# Fitting a minibinder to methionine–tRNA ligase

This site on bacterial methionine–tRNA ligase mixes oily side chains with charged ones. A binder must cover leucines and methionines without stranding nearby arginine, lysine and aspartate residues, whose charges are costly to bury without a partner.

Target sequence: MSEAGKTEPVVPHPPTPPAAPAQAAQATIEDFQRLAFRVGIITAAADHPNADRLLVLTVDIGEGQPRQVVAGIRGSYEAASLVGKHVVVVANLKPAMLRGVESQGMVLAASDGTSLVLVSPEKPVPAGRPVK

Starting binder, with 64 residues and two helices: SEEERERKAADLASLKEQLEYYRYLARQVAASPNYSPVLYQVLQGWIDLFEDEIEDLEEELAAQ

Co-folded model of the target and the binder:
Amino acid sequence: MSEAGKTEPVVPHPPTPPAAPAQAAQATIEDFQRLAFRVGIITAAADHPNADRLLVLTVDIGEGQPRQVVAGIRGSYEAASLVGKHVVVVANLKPAMLRGVESQGMVLAASDGTSLVLVSPEKPVPAGRPVK
Amino acid sequence: SEEERERKAADLASLKEQLEYYRYLARQVAASPNYSPVLYQVLQGWIDLFEDEIEDLEEELAAQ
Repeated sequence: MSEAGKTEPVVPHPPTPPAAPAQAAQATIEDFQRLAFRVGIITAAADHPNADRLLVLTVDIGEGQPRQVVAGIRGSYEAASLVGKHVVVVANLKPAMLRGVESQGMVLAASDGTSLVLVSPEKPVPAGRPVK
Repeated sequence: SEEERERKAADLASLKEQLEYYRYLARQVAASPNYSPVLYQVLQGWIDLFEDEIEDLEEELAAQ
């Protein structure tokens, strides 16, 4: 799967000139700290009712209530295999709606060239601990 | 059904609106003098997911 090669769909907004100075800039620690990365533990997972690529995850990130997180990993994981798995959650994103199901965060994954592989702490870490 | 078709059309509009929002944020991050590869990649992850779901949903609607 090539994530970088996808063409952009037509958008309703007027086009603006893209700005891509990526090769000239370094991240500051302040920019990095704008994202809240947390250890999460998947406590339940199910197929998305409407979308063949998506799983709906229930993730404990130490808040007293679990989060619902929608992830595009269905081709790489079976829902039942995920219960108990530790993941890294981006916890301070605006909620997104994915075909009628709300996602209250994002789990991190990497591609190995053919599959998506979840990012996980190497050793057990309590739910909700920050990832820096 | 008519209700299913209407639901799919509403889902498609929602996905497109969200895709535009995340593309806007990615442009702001890319324009930052303090570019963050991690933040940019997180936003690209959402963008890729929305693009894939839009393609699938458009195919479903065209097959109706």

All structures and outcomes here are computed predictions, and none has been confirmed by experiment. Each variant is made from the current lead, the best design so far, and compared with it. Target residues are marked as such; all others belong to the binder.

## Helix 2 beside target Leu98 and Arg99

Problem: Do Arg23Lys and Phe50Leu together make a better or a worse binder?

Solution: A worse one, by prediction. Phe50 in helix 2 rests against target Leu98, while Arg23 in helix 1 has no consistent partner. The variant cannot be placed reliably on the target. Losing the aromatic ring is a plausible cause, but the paired mutations leave this uncertain.

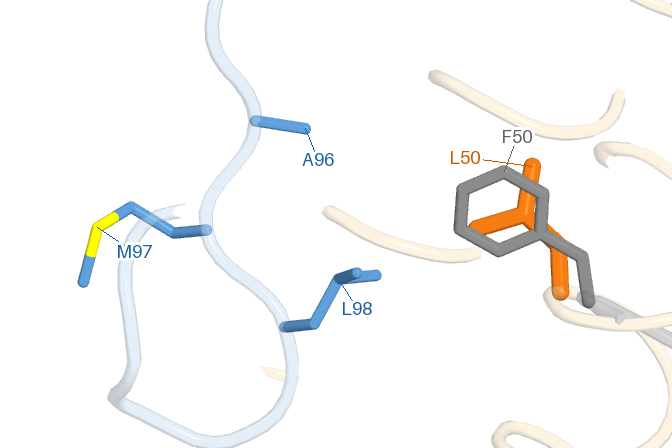
Phe50Leu near target Ala96, Met97 and Leu98, with the old side chain gray, the new one orange and target residues blue. Only one of the repeated predictions is pictured each time, with dashes for its possible hydrogen bonds; a bond that most other predictions lack is treated as absent in the text.

Problem: Is the variant with Ser32Gln and Glu53Asp predicted to bind more strongly than the current lead?

Solution: No, it is predicted to be weaker. Glu53 lies against target Leu54, whereas the shorter Asp53 forms a salt bridge with target Arg99. The binder shifts, and Leu49 also leaves target Leu54, so lost packing may outweigh the new charge pair. Loop position 32 makes no lasting contact either way.

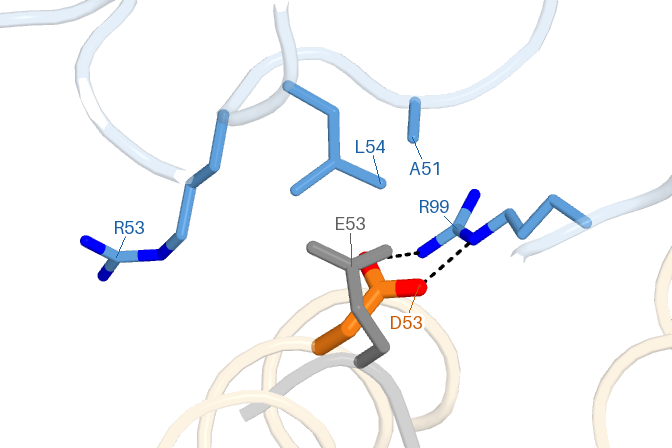
Glu53Asp near target Arg53, Leu54 and Arg99.

## Contacts along both helices

Problem: Which label fits Tyr21Glu with Val29Asn: beneficial, detrimental or neutral?

Solution: Highly beneficial in the prediction, and this variant becomes the current lead. Tyr21 in helix 1 leans on target Lys94; glutamate instead offers a negative charge and forms a salt bridge. Position 29 has no stable contact before or after. The binder also shifts, bringing Ser36 and Val38 onto target Asp31. Charge pairing is an attractive explanation, though neither mutation is tested alone.

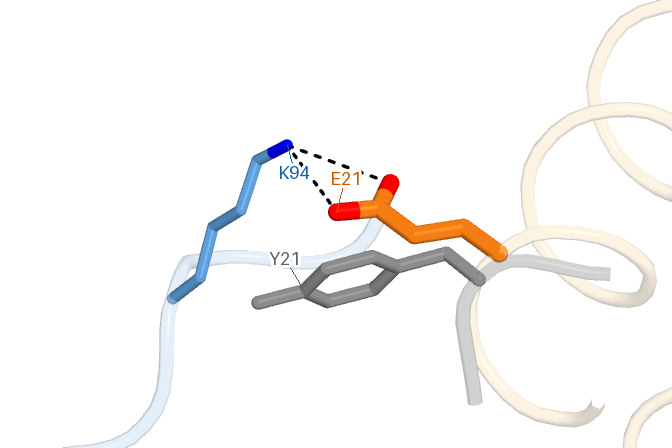
Tyr21Glu beside target Lys94.

Problem: What is the binding consequence of Val38Arg with Glu53Trp?

Solution: Predicted binding is greatly reduced. Val38, early in helix 2, nestles against target Asp31, Phe32 and Leu35, while Glu53 meets target Leu54. No dependable arrangement emerges for the variant. A long charged arginine may suit the first patch poorly, or tryptophan may crowd the second.

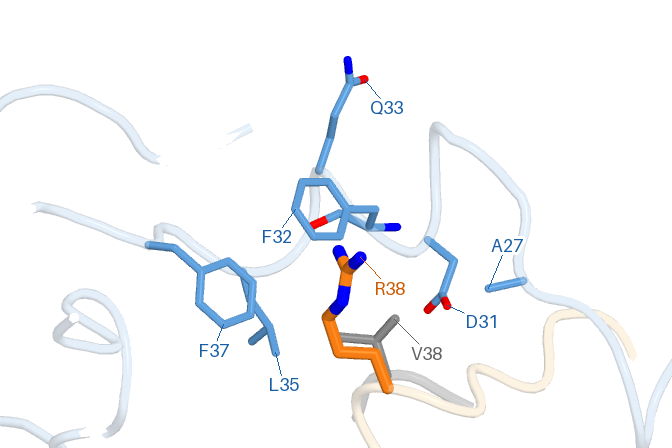
Val38Arg, overlaid on the current lead's pose, near target Asp31, Phe32 and Leu35.

Problem: Is Phe50Gln positive, negative or null for affinity?

Solution: Strongly negative, as modelled. Glutamine only grazes target Leu98, which the ring had covered. The binder moves, and Ser36 loses its hydrogen bond to target Asp31. This single mutation suggests that position 50 needs a broad nonpolar surface.

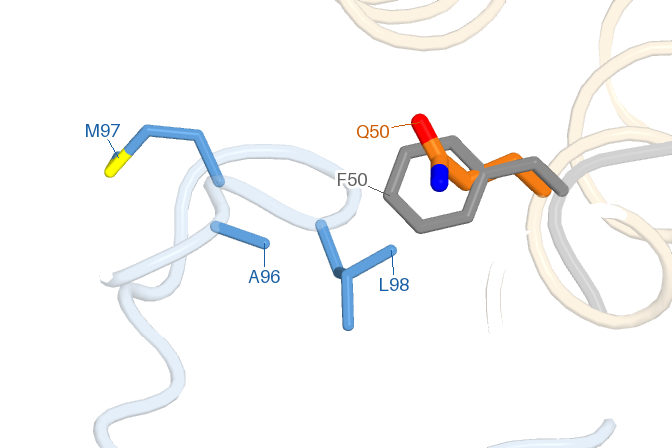
Phe50Gln near target Ala96, Met97 and Leu98.

## Around the connecting loop

Problem: Does Tyr35Gly make a better or a worse binder?

Solution: Neither; predicted binding stays comparable, and the current lead is kept. This loop position has no persistent target contact in either design, which may explain why removing the ring is tolerated although the binder shifts.

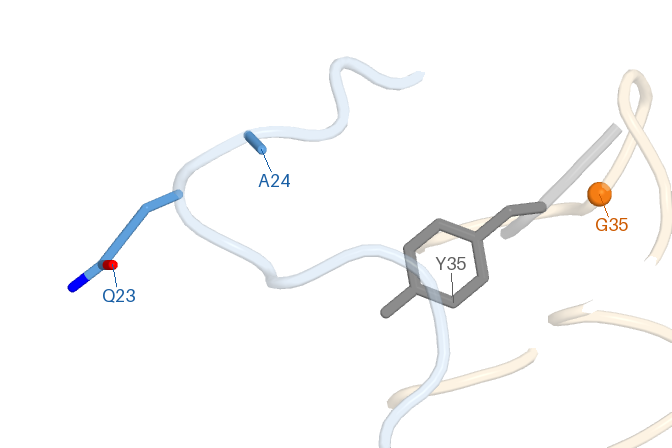
Tyr35Gly near target Gln23 and Ala24.

Problem: Is the Pro37Phe variant expected to be a stronger binder than the current lead?

Solution: No, it is expected to be weaker. Pro37 begins helix 2 against target Ala27; phenylalanine meets target Ala25 instead. Proline restricts the backbone and often suits a helix's first turn, so both fit and rigidity may suffer.

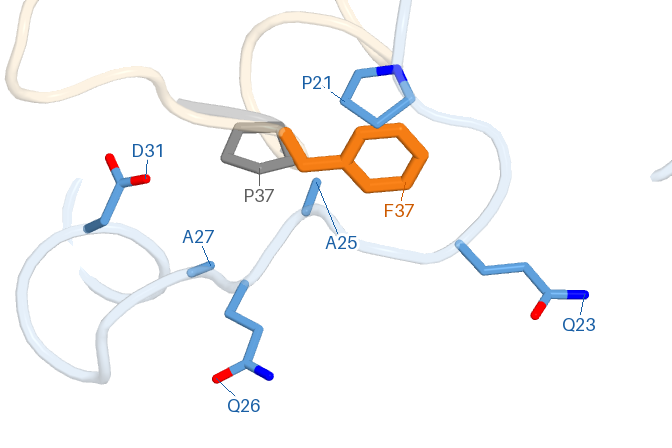
Pro37Phe near target Ala25, Gln26 and Ala27.

Problem: Is Val38Ile beneficial, detrimental or neutral?

Solution: Neutral in the prediction, so valine stays. Isoleucine keeps the contacts with target Asp31, Phe32 and Leu35, including a backbone hydrogen bond, and adds target Ala27. There seems to be room for an extra carbon but little reward.

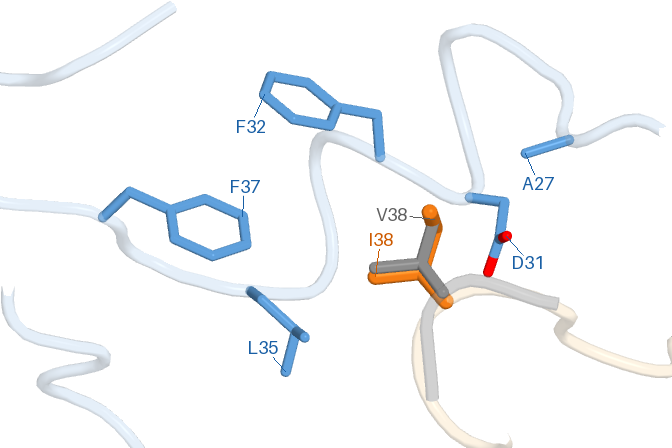
Val38Ile among target Ala27, Asp31, Phe32 and Leu35.

Problem: How would you summarise the effect of Ala30Gln on binding?

Solution: Computed binding is essentially unaltered, and alanine stays. Ala30, late in helix 1, has no regular target partner. The longer glutamine only brushes target Pro18, probably too lightly to matter.

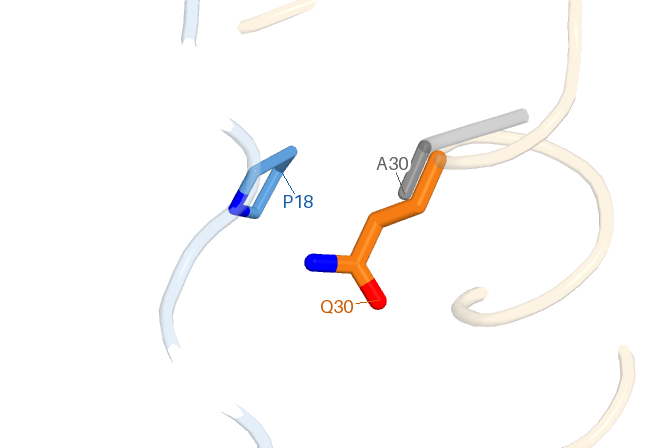
Ala30Gln near target Pro18.

Problem: Would you rate Ser36Asn as positive, negative or null for affinity?

Solution: Positive, by prediction, and it joins the current lead. Ser36 in the loop hydrogen-bonds to target Asp31; asparagine bonds to that residue's backbone and also rests against it. The larger amide may secure the loop better, even though Val38 gives up its backbone hydrogen bond to target Asp31 and its contact with target Leu35.

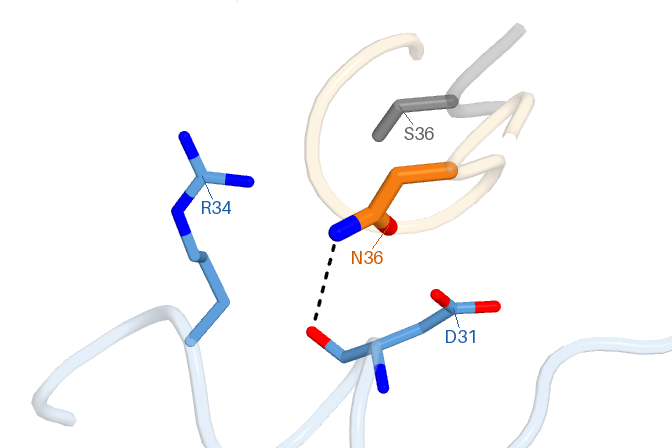
Ser36Asn beside target Asp31 and Arg34.

## The patch around target Leu93 and Met106

Problem: Does Val42Ile turn this design into a better or a worse binder?

Solution: Neither; it is modelled as comparable and is not kept. Both residues reach from helix 2 to target Leu35, Leu93 and Met106, as befits their similar branched, oily shapes. Nearby, Val38 loses contact with target Phe32.

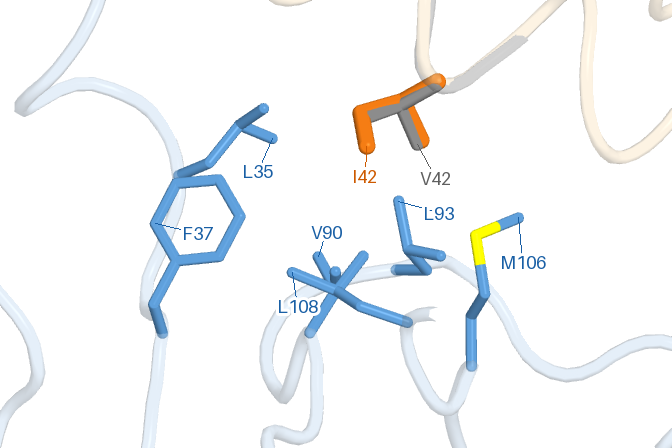
Val42Ile among target Leu35, Leu93 and Met106.

Problem: Is the Val42Tyr variant predicted to bind more strongly than the current lead?

Solution: No, its predicted binding is far weaker. Tyrosine keeps target Leu93 and Met106 but trades target Leu35 for target Val90, and Trp46 loses its hold on target Leu93. Since isoleucine is tolerated, the ring's bulk or its polar hydroxyl is the likely difficulty.

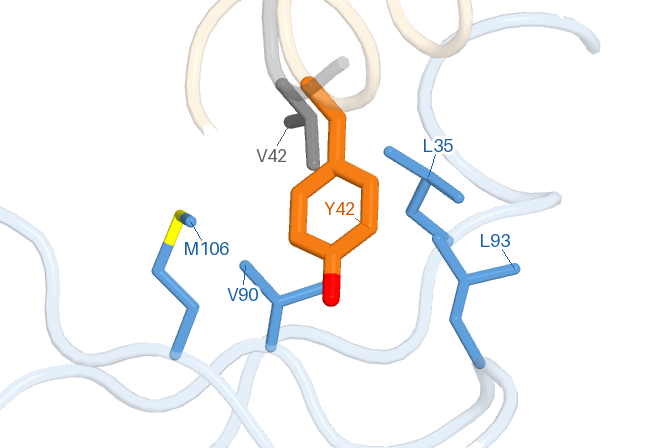
Val42Tyr among target Leu35, Val90, Leu93 and Met106.

## Helix 2 and the edges of the site

Problem: Which label suits Asp52Glu: beneficial, detrimental or neutral?

Solution: Neutral, as computed, so aspartate stays. Asp52 lies against target Arg53, whereas glutamate keeps the charge but hardly meets that residue. Close packing here appears dispensable.

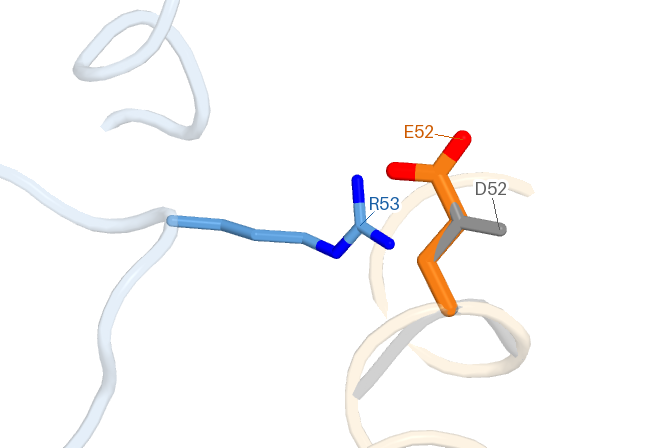
Asp52Glu beside target Arg53.

Problem: What does Asp52Met do to binding?

Solution: Predicted binding is about the same, and the current lead stands. Methionine lies against target Arg53 as aspartate does, suggesting that a negative charge is optional here.

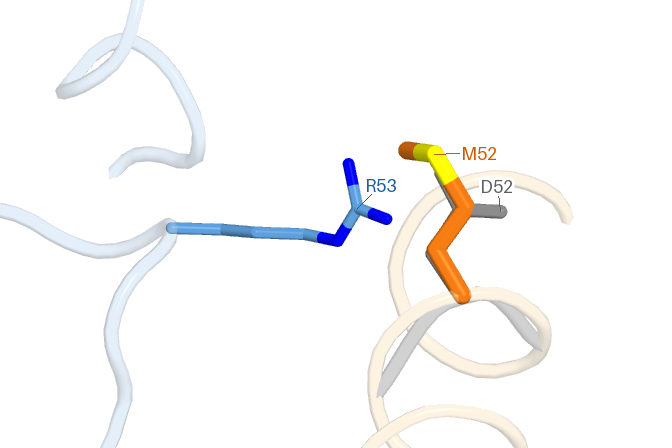
Asp52Met beside target Arg53.

Problem: Are Glu53Val and Glu58Lys together positive, negative or null for affinity?

Solution: Positive in the prediction, and both enter the current lead. Val53 keeps glutamate's contact with target Leu54 and adds target Arg53 and Arg99, whose hydrocarbon stems may welcome a compact nonpolar neighbour. Leu15 also reaches target Arg99, and Asp52 gains a salt bridge to target Arg53, though Trp46 leaves target Leu93. Position 58 has no lasting contact, but its charge reversal could still contribute.

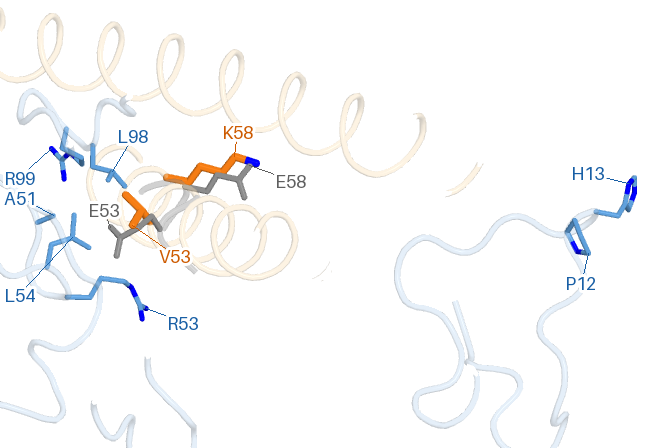
Glu53Val and Glu58Lys, with target residues including Arg53, Leu54 and Arg99.

Problem: Do Leu57Ala and Glu60Gln make a better or a worse binder?

Solution: A much worse one, as modelled. Leu57 presses against target Arg99 while Glu60 pairs with its charge. Both replacements scarcely reach it, and Leu15 loses target Leu98. Lost packing, lost charge or both could be responsible, and a new salt bridge from Glu59 to target Arg53 does not compensate.

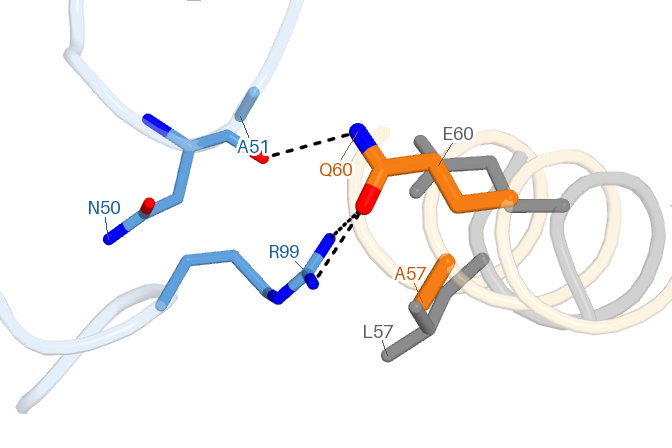
Leu57Ala and Glu60Gln near target Asn50, Ala51 and Arg99.

Problem: Is the variant with Glu20Ala and Leu39Tyr expected to bind more strongly than the current lead?

Solution: No, it is predicted to be about equivalent, and neither mutation is kept. Position 20 in helix 1 has no settled target contact, and either residue at 39 only skims target Leu35. Both positions seem peripheral.

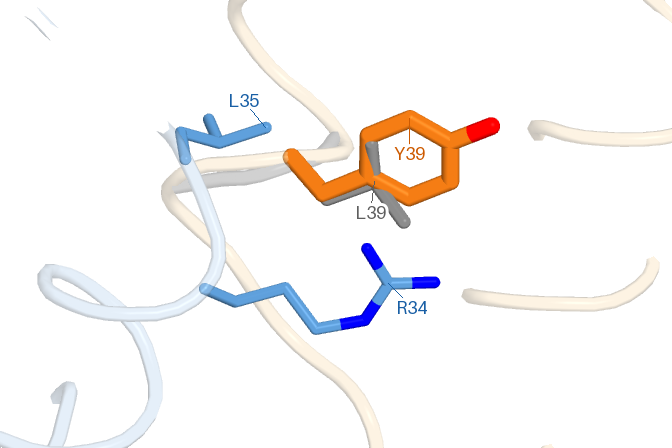
Leu39Tyr near target Arg34 and Leu35.

Problem: Is Leu57Tyr beneficial, detrimental or neutral?

Solution: Severely detrimental, by prediction. Tyrosine still contacts target Arg99, but Asp11 loses its packing and salt bridge there, and Leu15 leaves target Leu98. The larger ring may disturb how helix 1 meets this target loop.

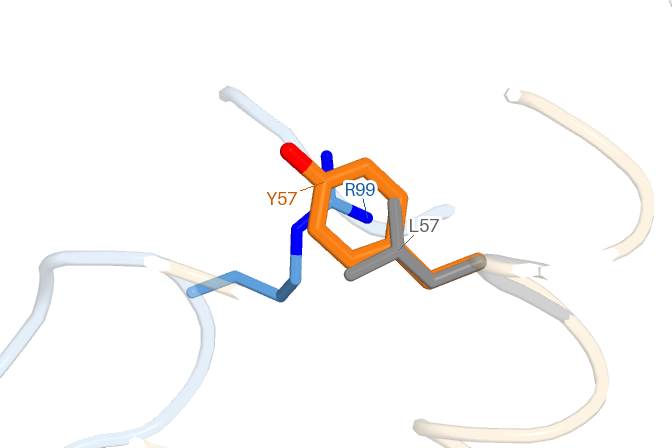
Leu57Tyr beside target Arg99.

## The whole interface

The best design carries Tyr21Glu, Val29Asn, Ser36Asn, Glu53Val and Glu58Lys. It is predicted to bind far better than the starting design, with a confidently modelled interface.

Its sequence: SEEERERKAADLASLKEQLEEYRYLARQNAASPNYNPVLYQVLQGWIDLFEDVIEDLKEELAAQ

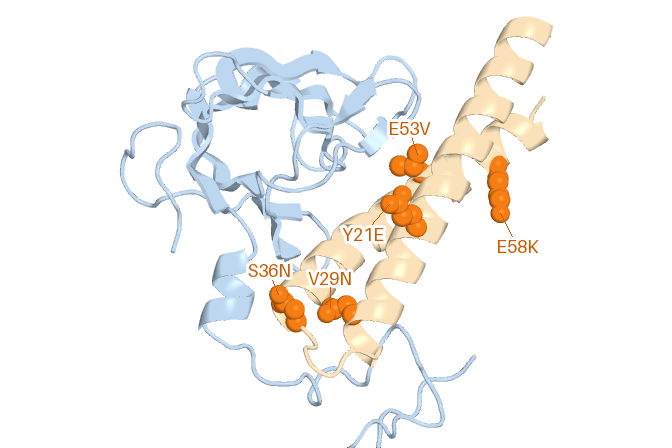
The final complex, with the target pale blue, the binder pale orange and side chains that differ from the start as orange spheres.

The predictions favor a nonpolar face on helix 2: proline at 37, valine or isoleucine at 38 and 42, and phenylalanine at 50 against target Leu98. Trp46 and Leu49 share that face but are never mutated.

Around it, they favor asparagine at 36 for the backbone of target Asp31, and leucine at 57 against target Arg99, which also pairs with Asp11 and Glu60. Glutamate at 21, facing target Lys94, and compact valine at 53 are favored too, though each arrives with a second mutation. Positions 20, 30, 35, 39 and 52 tolerate the replacements tried.

The predictions argue against aromatic rings at 37, 42 and 57 and polar glutamine at 50. With less certainty about the individual mutations, they also discourage arginine at 38, leucine at 50, aspartate or tryptophan at 53, and stripping away the packing and charge that 57 and 60 offer target Arg99.